# Designing a nanobody against RecX

The target is the regulatory protein RecX from unclassified Betaproteobacteria.

Target sequence: MLEERKKLKAKAIRLLSRREYSTSNLKKKLLDYGHSFSPEVSLETVESVIDELKSNGWLSDARAVESLINQKISRCGMIKLRVELNKLEVEHELIENYLRKIKSSEYQRAFELLIKRYKHAPIKQKEIISQKNFLMRRGFDFDICKRAVDDRSNQMDEKLLNE

Starting nanobody, numbered sequentially along the chain: EVQLQASGGGLVQAGGSLRLSCAASRSIPNVLIEGWYRQAPGKQRELVASILYDGDTEYPDSVKGRFAISRDNAENTVYLQMNSLKPEDTAVYYCNTALLGGKDFWGQGTQVTVSS

The two are predicted to dock like this:
């Protein structure tokens, strides 16, 4: 119905004014919302709203990927970023293209996260293991975790950067 | 950057009317949605009117039929016409202009007080 479509569009616009969404995730939200006020809301009506928003430039899978990366890149390694990006249900190659652009900064990001979280370099083996586990839980690659913690354990300057 | 100036508030008796204005300091491109919110003491800020990029409007049930939002693009101004005012409408009213992806602008607020 025309009134149902109007409600769906208003909801979609409200959501998009707060953050970027993938096409798949916004469609799911609109279906759930539509069924809360009318169980007869059709998929075709929701897709009509989605198509309008895409044609006007308000909805973009690429922007959703980029926005999620920007939101999480300072706290997450490549493994966790991929897991979070897969939740957007966008094309696999789109995700991989963006991840390739940020892979080279993973070590520096891991090292800076250690400095922010732990005031002192690890001295005892238990501290080294704990800090490696902290990075692993944030989805940093194992090699990155090992390098970042080992470099800090060797009493290197906290600003040591590989050029 | 863009400044939003909210005005038109004041003291009015129950059943009365007020028109609020929200003037932007310059034209804002690519506006997705504009709206009016209100916040009474001790309560959370709530939406009372919105106007979408294509002119469609939305209102919560608490004000539907009494409030009307409109836009004048030539004046870079959004209005809220408030009719049949009730003491429950007493609040500071804020305007908001939102762009894609969470970027928005807020006016400073204008006090509306409805006496019984």
């Amino acid at each position: 119905m025309l009134e149902e479509r109007k409600k769906l569009k208003a909801k979609a616009i409200r959501l998009l004014s707060r953050r970027e969404y993938s096409t798949s995730n916004l469609k799911k939200k609109l279906l759930d919302y539509g069924h809360s006020f009318s169980p007869e809301v059709s998929l075709e009506t929701v897709e009509s709203v989605i198509d309008e928003l895409k044609s006007n430039g308000w909805l973009s899978d690429a922007r959703a990927v980029e926005s999620l990366i920007n939101q999480k890149i300072s706290r997450c390694g490549m493994i966790k970023l991929r897991v979070e990006l897969n939740k957007l249900e966008v094309e696999h190659e789109l995700i991989e293209n963006y991840l390739r652009k940020i892979k080279s900064s993973e070590y520096q990001r891991a090292f800076e996260l250690l400095i922010k979280r732990y005031k002192h370099a690890p001295i005892k083996q238990k501290e080294i293991i704990s800090q490696k586990n902290f990075l692993m839980r944030r989805g940093f690659d194992f090699d990155i975790c090992k390098r970042a913690v080992d470099d800090r354990s060797n009493q290197m300057d906290e600003k040591l950067l590989n050029e | 950057e863009v400044q939003l100036q909210a005005s038109g508030g004041g003291l009015v008796q129950a059943g009365g009317s007020l028109r609020l204005s929200c003037a932007a300091s310059r034209s804002i491109p690519n506006v997705l949605i504009e709206g009016w919110y209100r916040q009474a003491p001790g309560k959370q800020r709530e939406l009372v009117a919105s106007i979408l990029y294509d002119g469609d409007t939305e209102y919560p049930d608490s004000v539907k039929g009494r409030f009307a939002i409109s836009r004048d693009n030539a004046e870079n101004t959004v209005y809220l016409q408030m009719n049949s005012l009730k003491p429950e409408d007493t609040a500071v009213y804020y305007c908001n202009t939102a762009l894609l992806g969470g970027k928005d602008f807020w006016g400073q607020g204008t006090q509306v007080t409805v006496s019984s």

All structures and effects on binding described here come from a prediction model, not from laboratory measurement.

## L52M

The binder's Leu52, in CDR2, rests against Lys9, Ala10 and Ile13 on a target helix. What does a more flexible methionine do here?

Predicted binding stays about the same, and the starting design remains the baseline. Met52 keeps Ala10 and Ile13 but leaves Lys9, which suggests that this particular contact matters little.

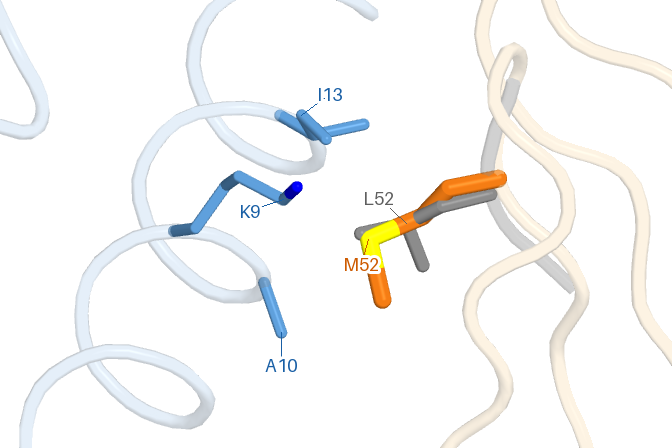
L52M, with the old side chain gray, the new one orange, and target Lys9, Ala10 and Ile13 blue. Throughout, dashed lines are the polar contacts of just the one model drawn; some don't hold up in repeat predictions, and the text doesn't count them.

## D54W

Asp54 of the binder forms a salt bridge with the target's Lys9 but also lies near its negatively charged Glu52. What follows if tryptophan removes both the attraction and the repulsion?

The design has weaker predicted binding. The model cannot place it reliably, so the lost salt bridge and the added bulk are only possible causes.

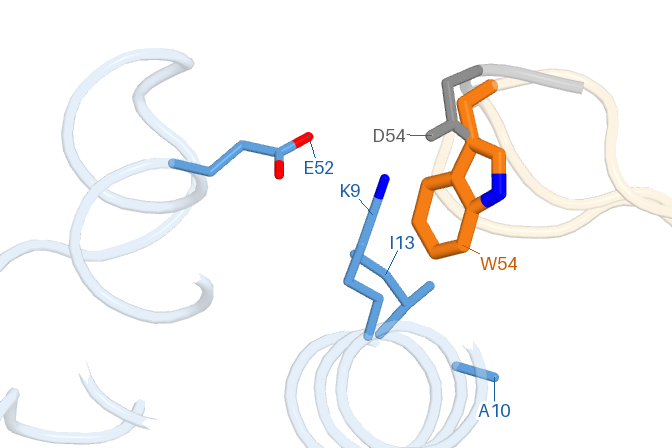
D54W beside target Lys9, Ala10, Ile13 and Glu52.

## D56E

Another binder aspartate, Asp56, also pairs with the target's Lys9. Does lengthening it by one carbon matter?

Predicted binding is essentially unchanged, so the baseline keeps aspartate. Glu56 makes the same salt bridge, probably because two flexible side chains can adjust to the extra length.

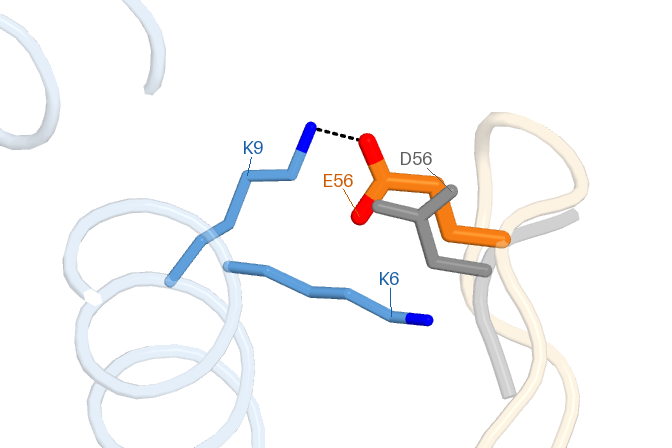
D56E with target Lys6 and Lys9.

## L32F

In CDR1, the binder's Leu32 nestles among target Ile13, Leu16, Ser17 and Trp58. How does this largely hydrophobic patch receive phenylalanine?

Predicted binding is far weaker, and no dependable arrangement of the complex emerges. The rigid ring may not fit the space that leucine fills.

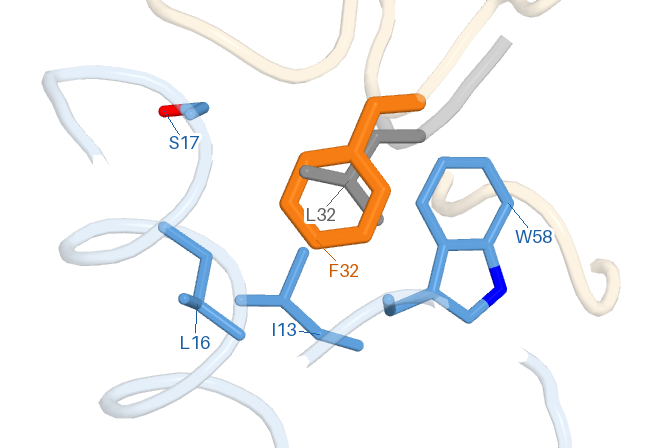
L32F among target Ile13, Leu16, Ser17 and Trp58.

## Y53L

The binder's Tyr53 lies against target Ile13 and Trp58 and hydrogen-bonds to Glu52 and Asn56. What happens with leucine, which is purely hydrophobic?

The mutation makes predicted binding much weaker. With the binder's placement uncertain, the contacts cannot tell us whether leucine's shape or something lost with tyrosine is responsible.

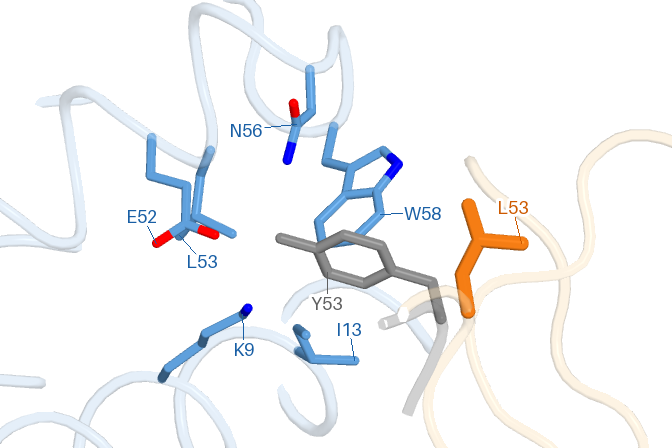
Y53L near target Ile13, Glu52, Asn56 and Trp58.

## G102A

Gly102, in the binder's CDR3, shares a backbone hydrogen bond with the target's Ser17. What does adding a methyl group change?

Predicted binding holds roughly level, and glycine stays. Ala102 touches target Arg18 and Arg19, but the bond to Ser17 goes, as does the one from binder Gly101 to target Leu16. The new packing may offset those losses.

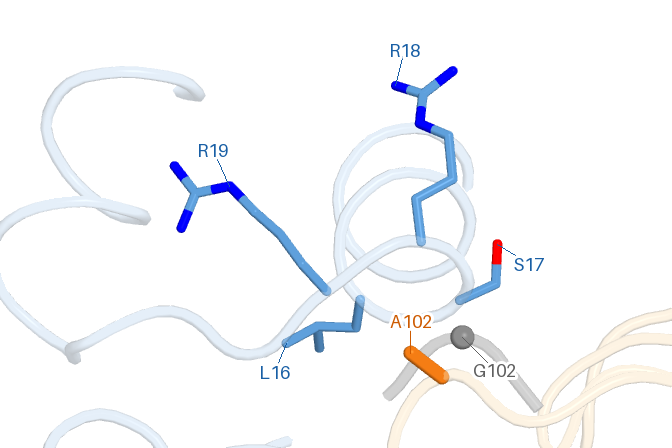
G102A alongside target Leu16, Ser17, Arg18 and Arg19.

## G101L

Next door, the binder's Gly101 bonds backbone to backbone with the target's Leu16. How does the design fare with leucine here?

Binding is predicted to be far weaker, and the model finds no convincing way to dock the binder. The loop plausibly needs glycine's small size or backbone freedom to approach the end of the helix.

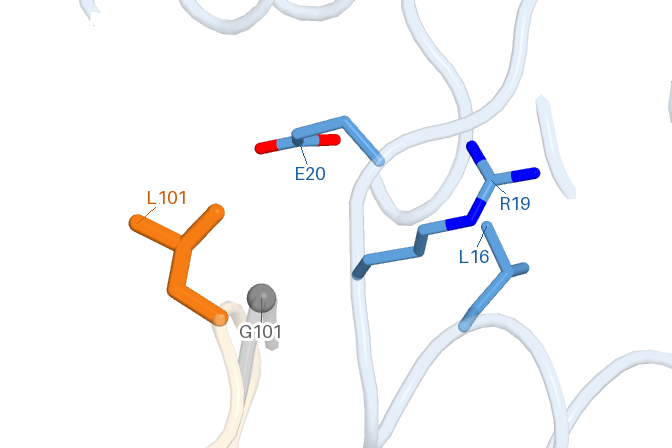
G101L with target Leu16, Arg19 and Glu20.

## L32P

Return to the binder's Leu32 and its target partners Ile13, Leu16, Ser17 and Trp58. What about proline, which is nonpolar but compact?

Predicted binding weakens, and the geometry of the complex is unresolved. Proline reaches less far and constrains the backbone, and either could spoil the fit.

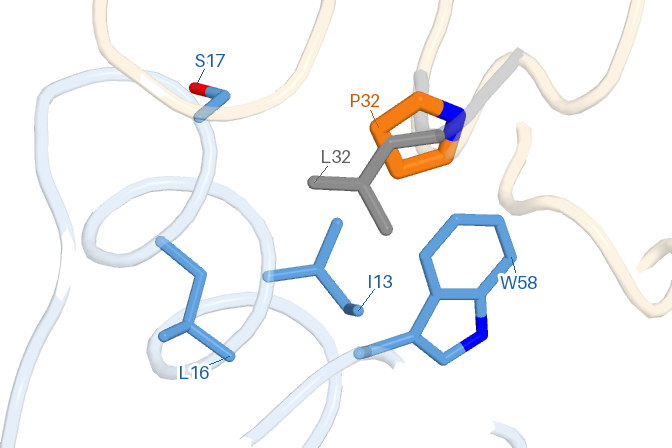
P32 replacing leucine in L32P, near target Ile13, Leu16, Ser17 and Trp58.

## E58Y

The binder's Glu58 touches the target's Ala10. Would an aromatic ring make a different partner for that methyl group?

With tyrosine, predicted binding is weaker. Tyr58 still touches Ala10, so the contacts do not explain the drop, though giving up a negative charge near a helix rich in lysine and arginine may contribute.

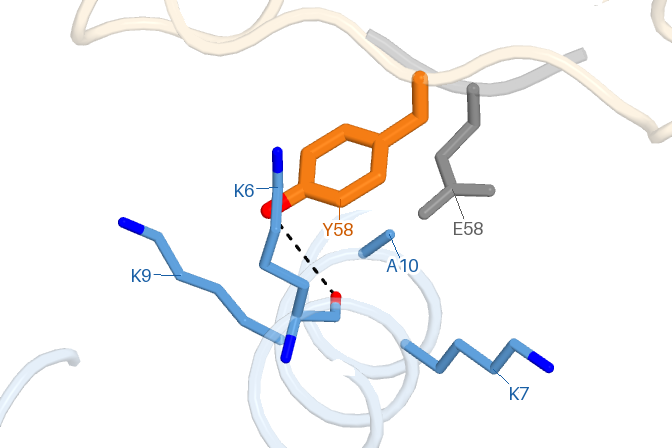
E58Y facing target Lys6, Lys7, Lys9 and Ala10.

## L32G

Glycine at binder position 32 removes the side chain that meets target Ile13, Leu16, Ser17 and Trp58. How does trading contact for flexibility turn out?

The result is much weaker predicted binding, without a trustworthy placement. Since phenylalanine and proline also fall short, the patch seems to favor leucine's particular size and shape.

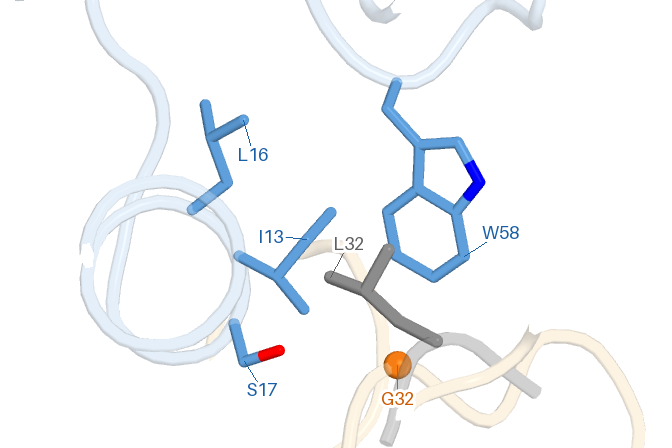
L32G with target Ile13, Leu16, Ser17 and Trp58.

## T57S

The binder's Thr57 only grazes the target's Lys6. Does its methyl group, absent in serine, count for anything?

There is no appreciable change in predicted binding, and threonine is retained. Ser57 makes no consistent contact with the target, as might be expected at a peripheral position.

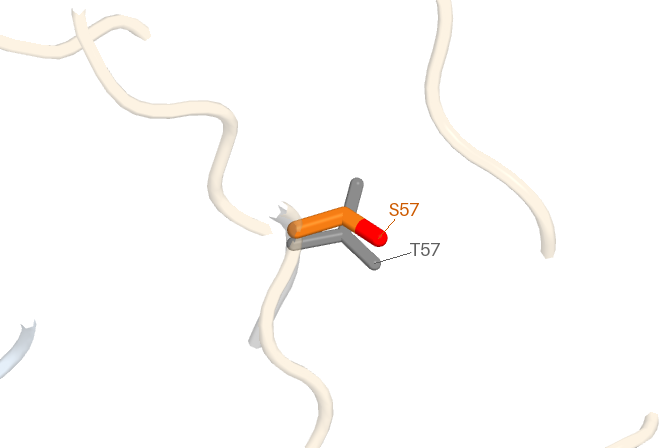
T57S, with no target residue near enough to be drawn.

## I33V

Ile33, in the binder's CDR1, leans on the target's Ile13. What comes of trimming it by one carbon to valine?

Predicted binding is stronger, and this design becomes the baseline. Val33 still meets Ile13, while binder Tyr53 loses its hydrogen bond to target Asn56. These contacts do not account for the gain; perhaps the smaller hydrophobic group settles more easily against the helix.

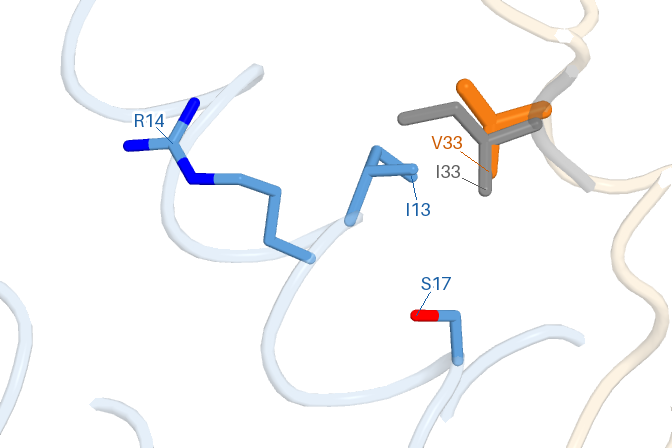
I33V beside target Ile13, Arg14 and Ser17.

## D54E

With Val33 in place, the binder's Asp54 still pairs with target Lys9 and sits near Glu52. Is glutamate, with the same charge, interchangeable with it?

Predicted binding becomes far weaker. Glu54 keeps both the salt bridge and the like-charged neighbor, and binder Tyr53 even regains its bond to target Asn56. The contacts offer no clear cause, but together with the tryptophan result this suggests that the position needs a short side chain.

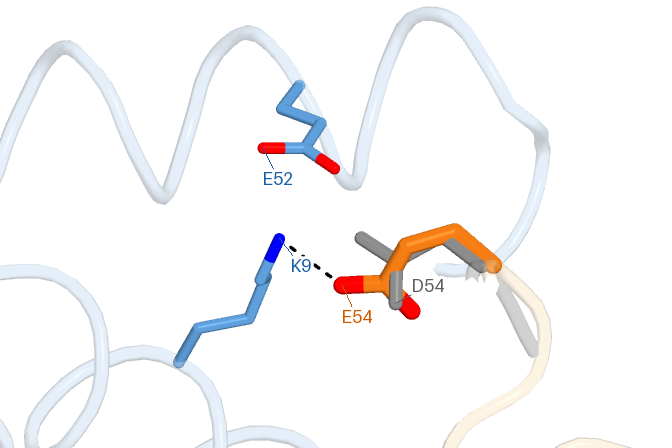
D54E with target Lys9 and Glu52.

## D56R

The binder's Asp56 is the other salt-bridge partner of target Lys9. What if arginine reverses its charge?

This design is predicted to bind much more weakly, and its position on the target is uncertain. Because glutamate is tolerated here, the likely cause is a positive charge facing a positive stretch of helix.

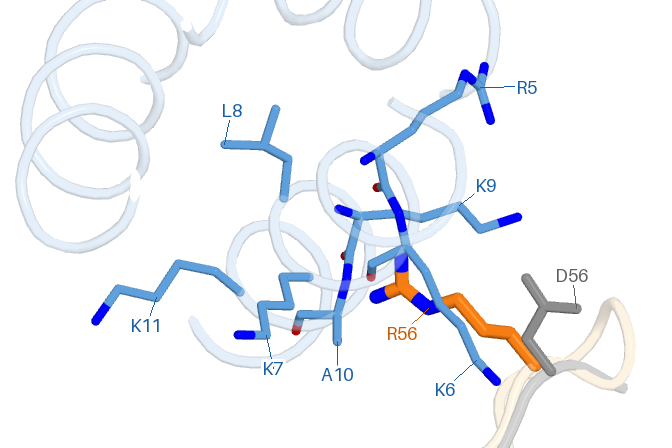
D56R laid onto the earlier design's pose, near target Arg5, Lys6, Lys7, Lys9 and Lys11.

## L52F

Consider again the binder's Leu52, against target Lys9, Ala10 and Ile13. What difference does a phenyl ring make?

Predicted binding is about equal to the baseline's, so leucine remains. Like methionine, Phe52 contacts Ala10 and Ile13 but not Lys9. This site apparently accepts several hydrophobic shapes.

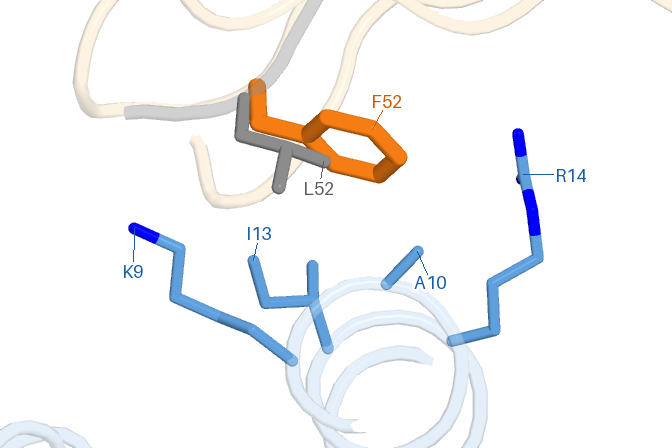
L52F next to target Lys9, Ala10, Ile13 and Arg14.

## Y53V

In the baseline, binder Tyr53 contacts target Ile13 and Trp58 and hydrogen-bonds to Glu52. What does a small, branched valine do in its place?

It gives stronger predicted binding, and the mutation joins I33V in the baseline. Val53 keeps Ile13 and Trp58 without the hydrogen bond, and neighboring contacts shift. Binder Leu32 and Val33 leave target Ile13, while Val33 gains target Ser17 and binder Leu52 gains target Arg14. Binder Asp54 now lies against target Lys9 and is no longer close to Glu52.

Valine may let the binder reseat itself with less charge repulsion. Leucine, longer and differently branched, may not allow this, although it is tested only alongside Ile33, so the comparison is imperfect.

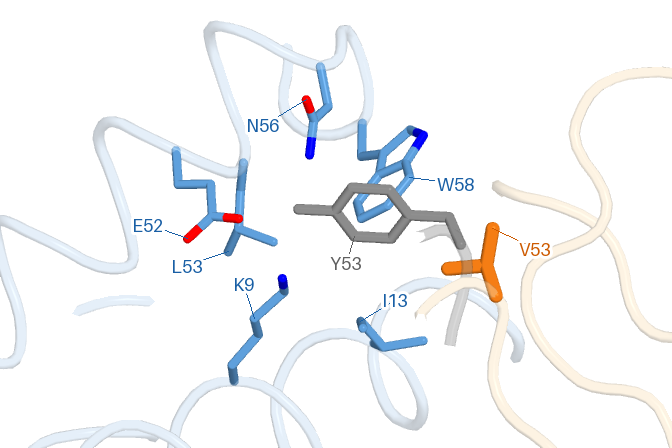
Y53V near target Lys9, Ile13, Glu52 and Trp58.

## V33T

The binder's Val33 now touches target Arg14 and Ser17, both polar. How does threonine, similar in shape but bearing a hydroxyl, compare?

Predicted binding is weaker, so valine stays. Thr33 keeps both neighbors, but target Arg14 loses a hydrogen bond with binder Ser50 and its contact with Leu52, and binder Asp54 fits less closely against target Lys9. A hydroxyl may be costly to bury here and may unsettle the surrounding packing.

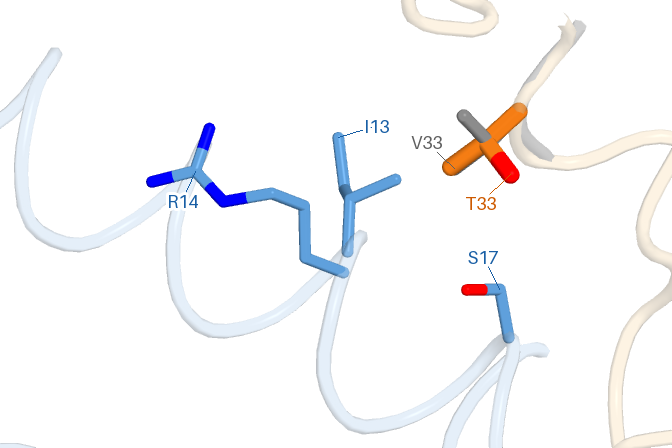
V33T with target Ile13, Arg14 and Ser17.

## A98E

Ala98, in the binder's CDR3, just brushes the target's Ser17. With target Arg14 and Arg18 nearby, what does a glutamate bring?

Far weaker predicted binding follows, and the model settles on no reliable complex. There may be too little room for a long, charged side chain, even with opposite charges close by.

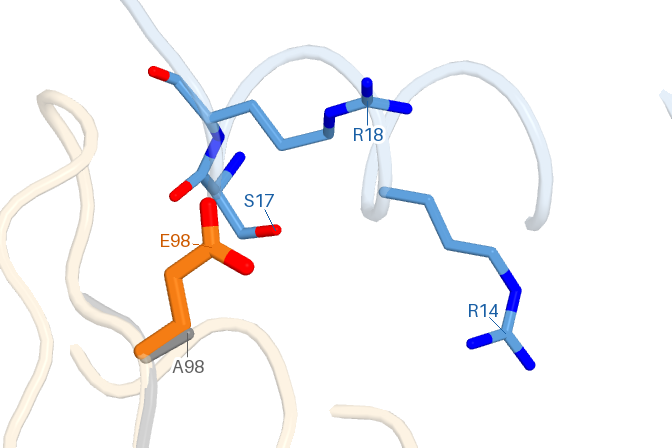
A98E laid onto the earlier design's pose, near target Arg14, Ser17 and Arg18.

## The final design

The best design carries I33V and Y53V. Its predicted binding is far stronger than that of the starting nanobody, and its interface is modelled with confidence.

Final sequence: EVQLQASGGGLVQAGGSLRLSCAASRSIPNVLVEGWYRQAPGKQRELVASILVDGDTEYPDSVKGRFAISRDNAENTVYLQMNSLKPEDTAVYYCNTALLGGKDFWGQGTQVTVSS

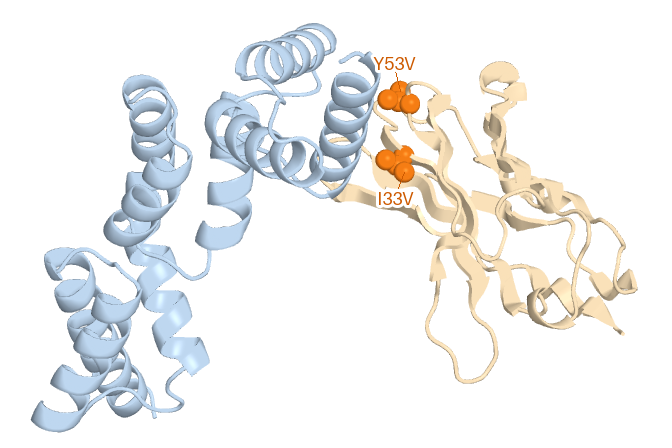
The whole final complex, with the target pale blue, the binder pale orange, and the I33V and Y53V side chains as orange spheres.

## What RecX wants from a binder

The predictions favor closely fitted hydrophobic side chains along the target helix from Ala10 to Ser17 and against the target's Trp58. On the binder, that means leucine at 32 and compact valines at 33 and 53, with Leu100, which is never varied, also touching Trp58. Position 52 is more forgiving, accepting leucine, methionine or phenylalanine.

They also favor acids facing the helix's positive charges. Target Lys9 pairs with binder position 54, where the short aspartate is preferred, and with 56, where either acid serves. In the final model, target Arg14 forms a salt bridge with binder Glu58 and a hydrogen bond with binder Ser50. In CDR3, Gly101 and Gly102 bond to the backbone of target Leu16 and Ser17, although alanine is tolerated at 102.

The changes to avoid in the binder, by these predictions, are resizing Leu32, adding polarity at 33, placing leucine at 53 (at least alongside Ile33), enlarging Asp54, reversing the charge at 56, swapping Glu58 for tyrosine, and putting long side chains at 98 or 101.